The target is p60 katanin, an AAA family ATPase from Sulfolobaceae. The binder, an antibody Fv, starts on a largely helical site that mixes hydrophobic side chains with lysine and arginine.

Target sequence: MSAQVMLEDMARKYAILAVKADKEGKVDDAITYYKKAIEVLSQIIVLYPESVARTAYEQMINEYKKRISYLEKVLPASSDGSG

Starting design: VH: QVQLVQSGAEVKKPGSSVKVSCKASGGTFELDIFGWVRQAPGQGLEWVGSVVPGLGSTNYARKFQGRVTITADKSSNIAYMELTSLRFEDTAVYYCARIEPVGLDPDDGRFNLAIDVWGQGTTVTVSS VL: QSALTQPPSASGSPGQSVTISCTGTYNDIGRSNSVSWYQQHAGKVPKLMIFEVSKRPSGVPDRFSGSKSGNTASLTVSGLQAEDEADYYCSSTEDDEISLVFGGGTKLTVL

Co-folded model of the target and the binder:
Amino acid sequence: MSAQVMLEDMARKYAILAVKADKEGKVDDAITYYKKAIEVLSQIIVLYPESVARTAYEQMINEYKKRISYLEKVLPASSDGSG
Amino acid sequence: QVQLVQSGAEVKKPGSSVKVSCKASGGTFELDIFGWVRQAPGQGLEWVGSVVPGLGSTNYARKFQGRVTITADKSSNIAYMELTSLRFEDTAVYYCARIEPVGLDPDDGRFNLAIDVWGQGTTVTVSS
Amino acid sequence: QSALTQPPSASGSPGQSVTISCTGTYNDIGRSNSVSWYQQHAGKVPKLMIFEVSKRPSGVPDRFSGSKSGNTASLTVSGLQAEDEADYYCSSTEDDEISLVFGGGTKLTVL
Repeated sequence: MSAQVMLEDMARKYAILAVKADKEGKVDDAITYYKKAIEVLSQIIVLYPESVARTAYEQMINEYKKRISYLEKVLPASSDGSG
Repeated sequence: QVQLVQSGAEVKKPGSSVKVSCKASGGTFELDIFGWVRQAPGQGLEWVGSVVPGLGSTNYARKFQGRVTITADKSSNIAYMELTSLRFEDTAVYYCARIEPVGLDPDDGRFNLAIDVWGQGTTVTVSS
Repeated sequence: QSALTQPPSASGSPGQSVTISCTGTYNDIGRSNSVSWYQQHAGKVPKLMIFEVSKRPSGVPDRFSGSKSGNTASLTVSGLQAEDEADYYCSSTEDDEISLVFGGGTKLTVL
């Protein structure tokens, strides 16, 4: 399995956790995992700048950044130990 | 390459509890999702519940609500299932499983789930 | 909790095709592509054969195929072979949770 495929799998797993946390109202966890997904996708772009999937990576990064911005600015920090 | 290795067989009396362990290797435990499925002798597969170790989130089938606790220890990469107030009908093989979200669309509000890795199973026998 | 309904048994001769049905509700099968199929030989752990209605994991032969129409999913085993004799279970995701529901299983006999 290539390094690109391994990084894609890692980014996918971070995104899954982010979406699950987001649906559960765990805002801090959601932001954390969206940021980690962005970090991995950004690293794929640096390592494989000519990849045919680059546009898809960039679109996912933009989408997650928009979601983070929403979560940080319009929702209170309801996840600060929401327990 | 992910492997799930479960604890050994248990013989228990009615009214007692059992805790089955599931050691995960070859993957990224914190990022994975784990579930438990049981199979009574001669019977079909039955969903017990799940845990998301990275979030601590759990889901329990309604039949087991109040009697089952599923946990995950990220430091050791072990998932656990504890079933209390054991009855004769709890006699079964208990499988741990890795749950793979094979289709994800947050706008549809639903994950398509599959079990891609199974543990070897732990036989729990409830006998007086 | 809805159960998925499968015939308790199915049979065919070597080389034939056999189709196993799995019927649920709109919420279990009709509205989503969350149907999976598992094969279990006697005394063995289950093995994933089909996911997302019709997709095969690597290493599963293409004579195993899946489809869905309305609230009924189907597993078709073509070119039936002796080693296909096993129990087959369908499953679906229950609601918007990390939760599965299984069919009761179908014992496939190769005559």

All structures and binding effects here, however plausible, are computed rather than measured. Numbering is sequential along each chain, and binder residues are marked heavy or light. The template is the best design so far.

## Trial 1: heavy L31Y, L55A and P101A

Heavy L31 rests on target K13 and Y14, and heavy P101 on target I16. Heavy L55 lies against target L17, K20, A21, D29 and Y33, its backbone bonding to K26. In summary, predicted binding moves sharply downward.

No reliable pose emerges. Lost hydrophobic packing is a plausible cause, but no single replacement can be blamed.

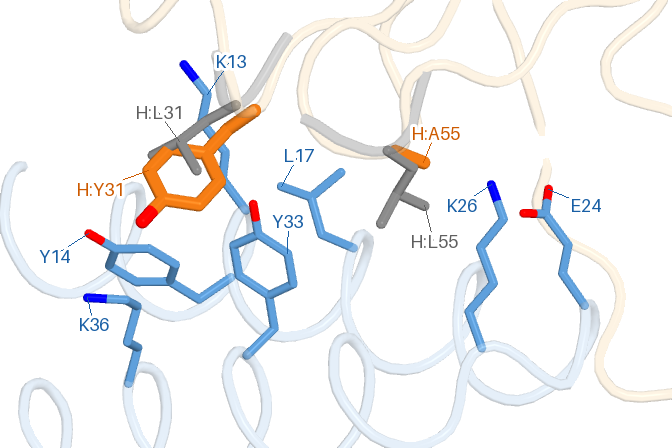
Heavy L55A and L31Y near target K13, Y14, L17 and Y33, with old side chains gray, new ones orange and target residues blue. These views use one predicted model apiece and draw its polar contacts as dashes; the text goes by what most predictions agree on, which may be fewer bonds.

## Trial 2: light T93S

Light T93, in CDR-L3, has no stable contact with the target. With T93S, the binder is expected to bind much more tightly, and this becomes the template.

The serine makes no stable contact either. Heavy I33 gains packing on target I16, and heavy P101 on target R12 and K13, while CDR-H2 loses some contacts. The effect is presumably indirect, perhaps through how the loops settle.

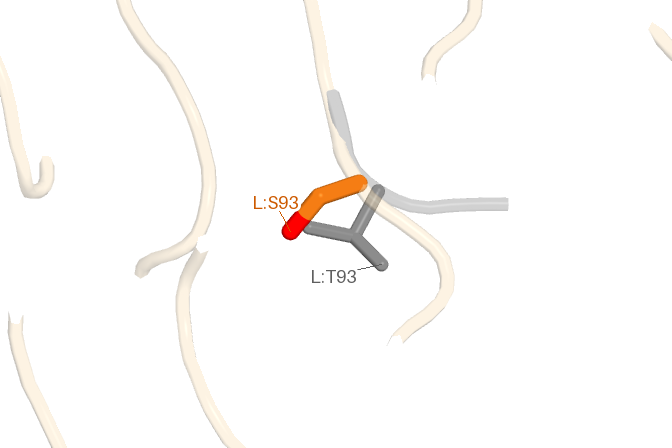
Light T93S, with no target residue close enough to draw.

## Trial 3: heavy P101L

Heavy P101 packs against target R12, K13 and I16, with a backbone hydrogen bond to R12. The short version for P101L: likely much worse binding.

Leucine keeps the bond but packs only on I16, and heavy L104 leaves target M60. Proline's ring may hold CDR-H3 in a shape that fits.

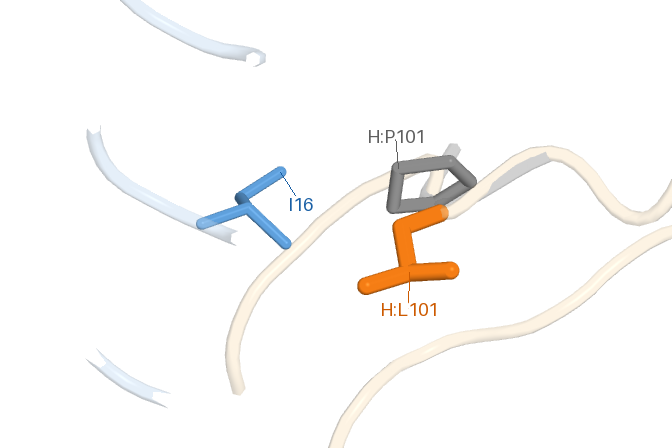
Heavy P101L beside target I16.

## Trial 4: heavy S57Y

Heavy S57 hydrogen-bonds to target E24. For this binder, S57Y is predicted to hinder binding severely.

The variant has no dependable pose, so contacts offer no explanation. The ring may be too large for this spot.

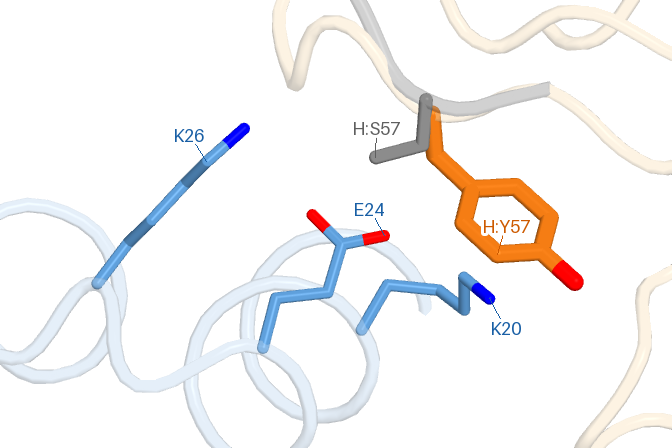
Heavy S57Y near target K20, E24 and K26.

## Trial 5: heavy G54A

Heavy G54 only grazes target Y33. Think of G54A as an upgrade to predicted binding; it joins the template.

The added methyl packs on target L17, probably covering hydrophobic surface that glycine leaves open.

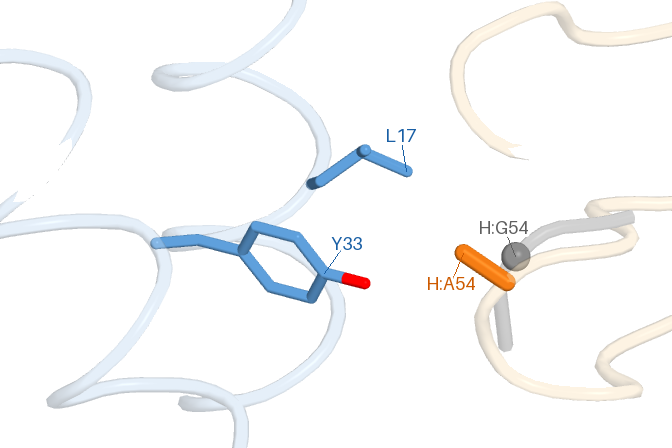
Heavy G54A with target L17 and Y33.

## Trial 6: heavy V102T

Heavy V102 just brushes target R12. In summary, predicted binding stays about level, and the template keeps valine.

Threonine finds no lasting contact, and nearby gains and losses appear to cancel. This side chain probably contributes little directly.

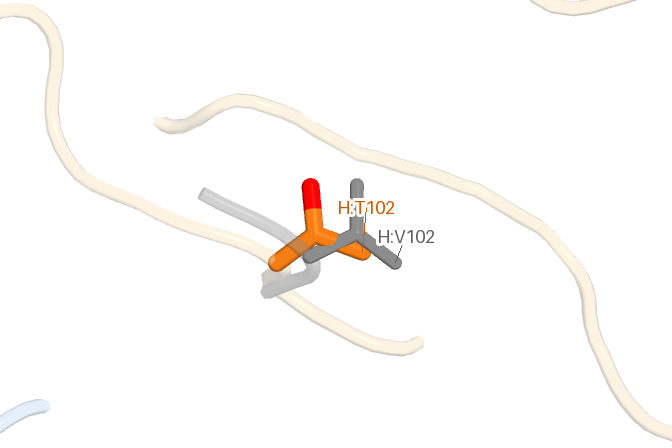
Heavy V102T, with no target residue within drawing range.

## Trial 7: heavy D105I and D107I, light D96S

Neither heavy aspartate touches the target consistently. Light D96 forms a salt bridge with target K23 and a backbone hydrogen bond to K20. With these replacements, the binder is expected to bind more tightly, and all three enter the template.

Heavy I105 packs on target R12, A15 and I16, its backbone bonding to Y64. Heavy I107 lies against target E63, Y64 and R67. Light S96 only skims target K20, which now pairs with light E97, and heavy D108 gains a backbone bond to target K23. A broader nonpolar interface could explain the gain, though the replacements cannot be credited separately.

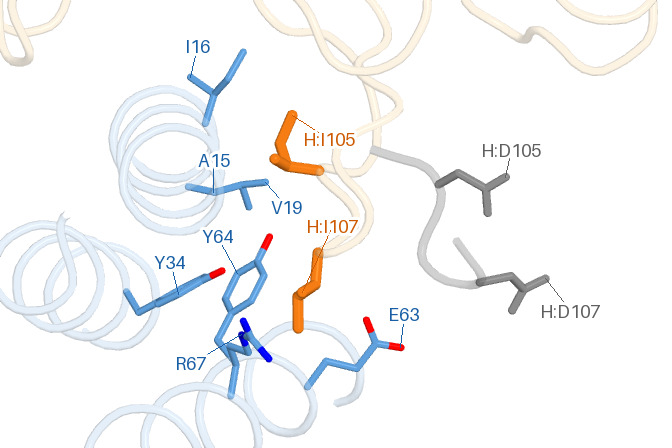
Heavy D105I and D107I among target A15, I16, E63, Y64 and R67.

## Trial 8: heavy L31W, I33Y and A54I

Heavy L31 sits on target K13 and Y14, heavy I33 on target I16, and heavy A54 on target L17. The short version: likely far worse binding.

All three larger side chains reach target L17, and the new tyrosine bonds to the target K13 backbone. However, heavy L55 loses target K20, A21 and K26. Their combined bulk may push it aside.

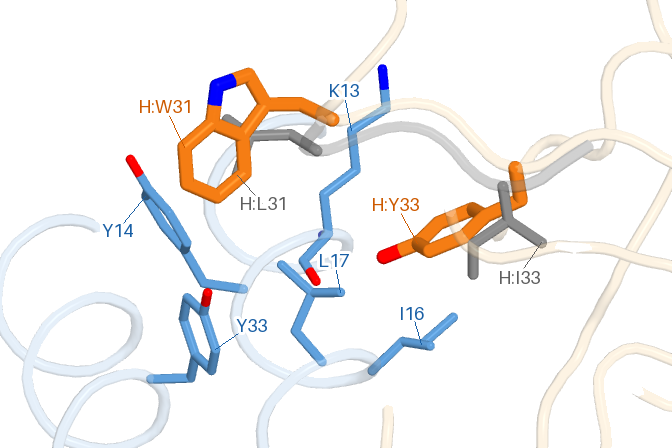
Heavy L31W and I33Y with target K13, Y14, I16, L17 and Y33.

## Trial 9: light I98R

Light I98 rests against target I16. For this binder, I98R greatly hinders modelled binding.

Arginine gives up that packing and sits near target K20 and K23, while the light E97 salt bridge disappears. Repulsion between positive charges probably compounds the lost hydrophobic contact.

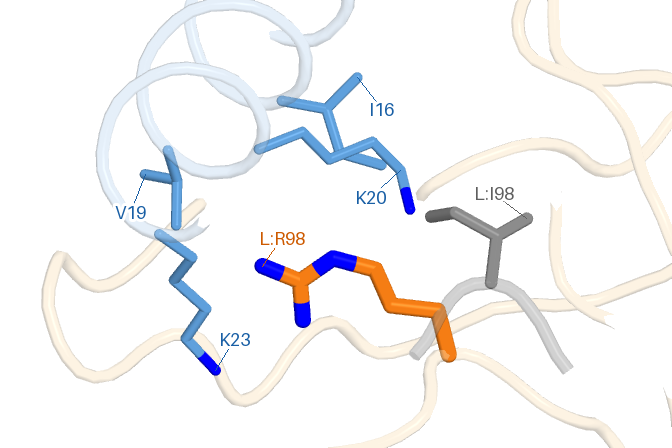
Light I98R near target I16, V19, K20 and K23.

## Trial 10: heavy E100R

Heavy E100 forms a salt bridge with target K13. Think of E100R as roughly neutral for predicted binding; the template is unchanged.

Arginine pairs with target D9 instead, but lies near R12. With both charges on offer here, either side chain can apparently find a partner.

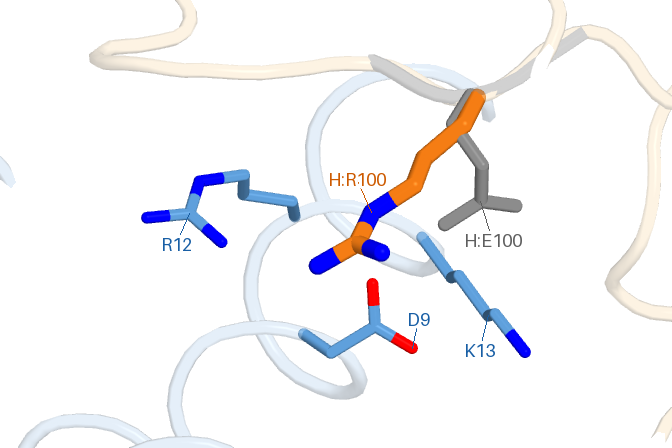
Heavy E100R among target D9, R12 and K13.

## Trial 11: heavy G103P

The backbone of heavy G103 hydrogen-bonds to target R12. In summary, predicted binding falls steeply with G103P.

The bond is lost, as is heavy I105's packing on target R12, A15 and I16. Proline restricts the backbone and may prevent a loop shape that glycine allows.

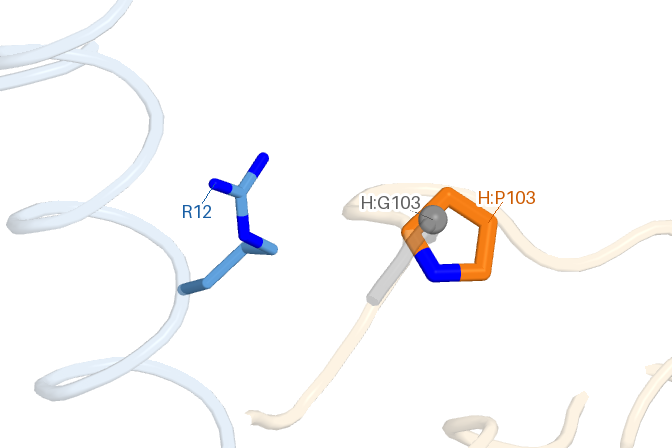
Heavy G103P beside target R12.

## Trial 12: heavy D108R

Heavy D108 bonds through its backbone to target K23. With D108R, the binder is expected to bind far less tightly.

Arginine finds no stable partner, and the pose shifts. Reversing the charge near target lysines may destabilize the earlier arrangement.

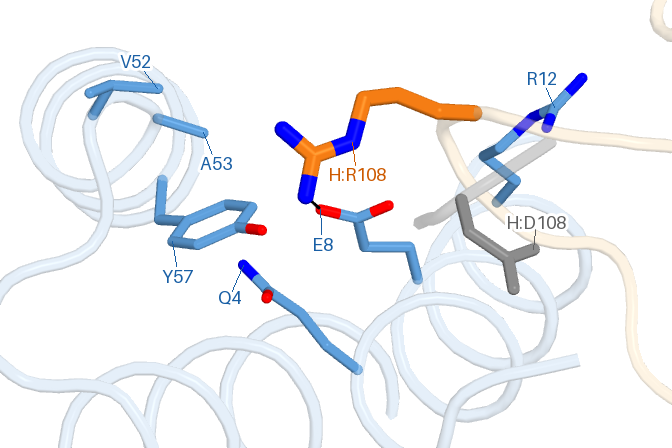
Heavy D108R, with target E8, R12 and Y57 among the residues drawn.

## Trial 13: heavy I107Y

Heavy I107 packs against target E63, Y64 and R67. The short version for I107Y: likely little change in binding, so isoleucine stays.

Tyrosine packs on target Y34 and R67 and bonds to the E63 backbone, while heavy D108 loses its bond to target K23. The position seems roomy enough to trade one set of contacts for another.

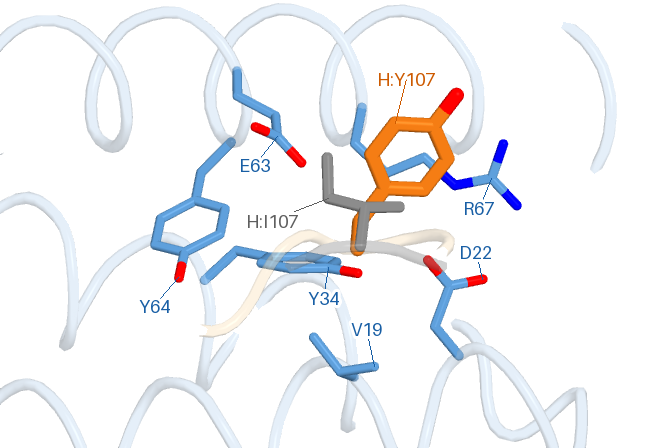
Heavy I107Y with target Y34, E63, Y64 and R67.

## Trial 14: heavy I105F

Heavy I105 lies on target R12, A15 and I16, with a backbone bond to Y64. For this binder, I105F is predicted to hinder binding.

The ring keeps R12 but turns toward target A11, L41, Y57 and M60, giving up A15, I16 and the Y64 bond. Isoleucine's branched shape probably fits better, even though phenylalanine reaches farther.

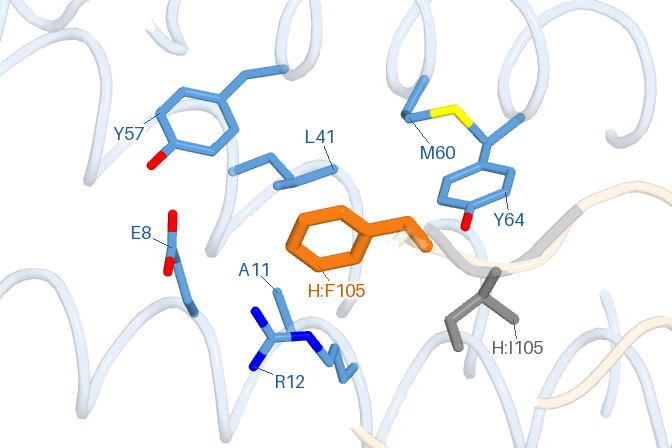
Heavy I105F among target A11, R12, L41, Y57 and M60.

## Trial 15: heavy G103L

Heavy G103 meets target R12 through a backbone hydrogen bond. Think of G103L as a major downgrade to predicted binding.

As with proline, the bond goes and heavy I105 leaves target R12. Similar losses from such different residues suggest a need for glycine's small size or flexibility.

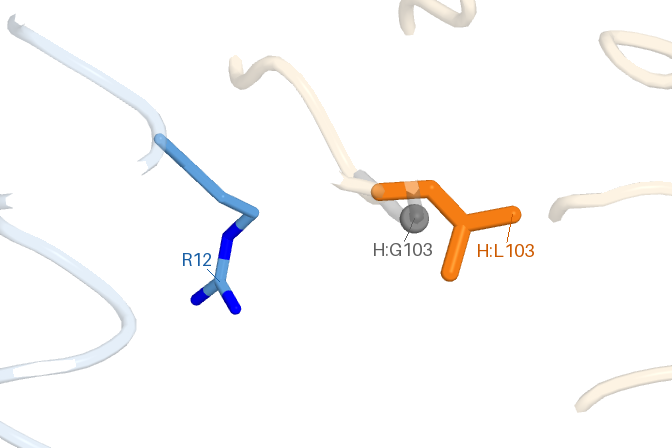
Heavy G103L next to target R12.

## Trial 16: heavy V52T

Heavy V52 makes only glancing contact with target L17. In summary, predicted binding is about unchanged, and the template keeps valine.

Threonine packs on target K20, which loses its salt bridge to light E97. These changes may offset each other.

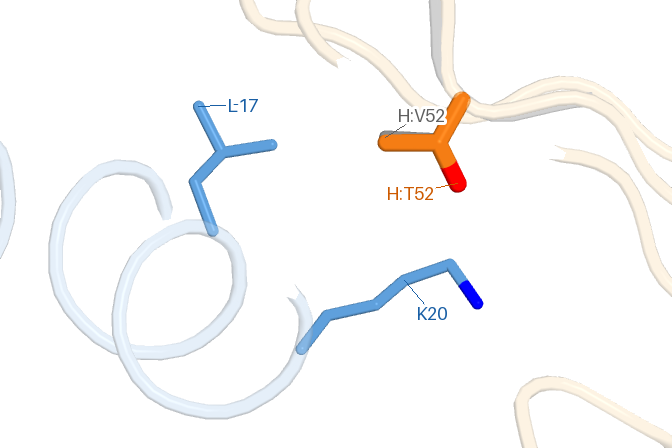
Heavy V52T with target L17 and K20.

## What the target wants

The best design is the template from trial 7, carrying heavy G54A, D105I and D107I with light T93S and D96S. It has a confidently modelled interface and is predicted to bind far better than the start.

Final design: VH: QVQLVQSGAEVKKPGSSVKVSCKASGGTFELDIFGWVRQAPGQGLEWVGSVVPALGSTNYARKFQGRVTITADKSSNIAYMELTSLRFEDTAVYYCARIEPVGLIPIDGRFNLAIDVWGQGTTVTVSS VL: QSALTQPPSASGSPGQSVTISCTGTYNDIGRSNSVSWYQQHAGKVPKLMIFEVSKRPSGVPDRFSGSKSGNTASLTVSGLQAEDEADYYCSSSEDSEISLVFGGGTKLTVL

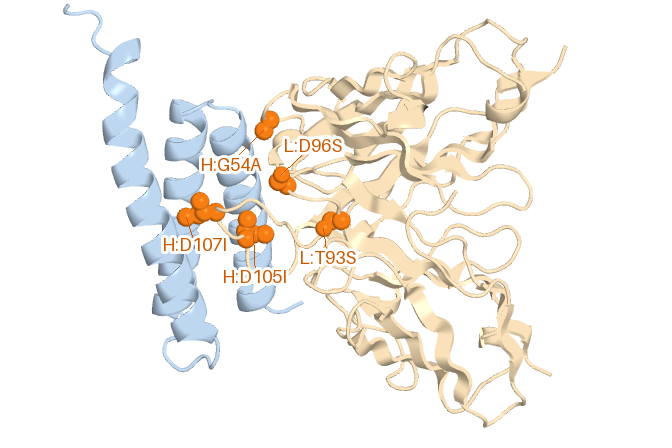
The final complex, target pale blue and binder pale orange, with side chains changed from the start as orange spheres.

The predictions favor moderately sized hydrophobic side chains on the target's helical face. Heavy I33, P101, I105 and F111 and light I98 surround target I16, heavy A54 and L55 cover target L17, and heavy L31 rests on target K13 and Y14. Heavy I107 extends the interface to target Y64 and R67, where tyrosine serves about equally well.

They also favor proline at heavy 101 and glycine at heavy 103, probably for loop shape, a small polar residue at heavy 57, and serine at light 93 despite its lack of direct contact. Acidic heavy D32 and light E97 complement target K13 and K20, while heavy 100 tolerates either charge.

The predictions argue against arginine at light 98 or heavy 108, aromatic rings at heavy 57 or 105, and enlarging heavy 31, 33 and 54 together.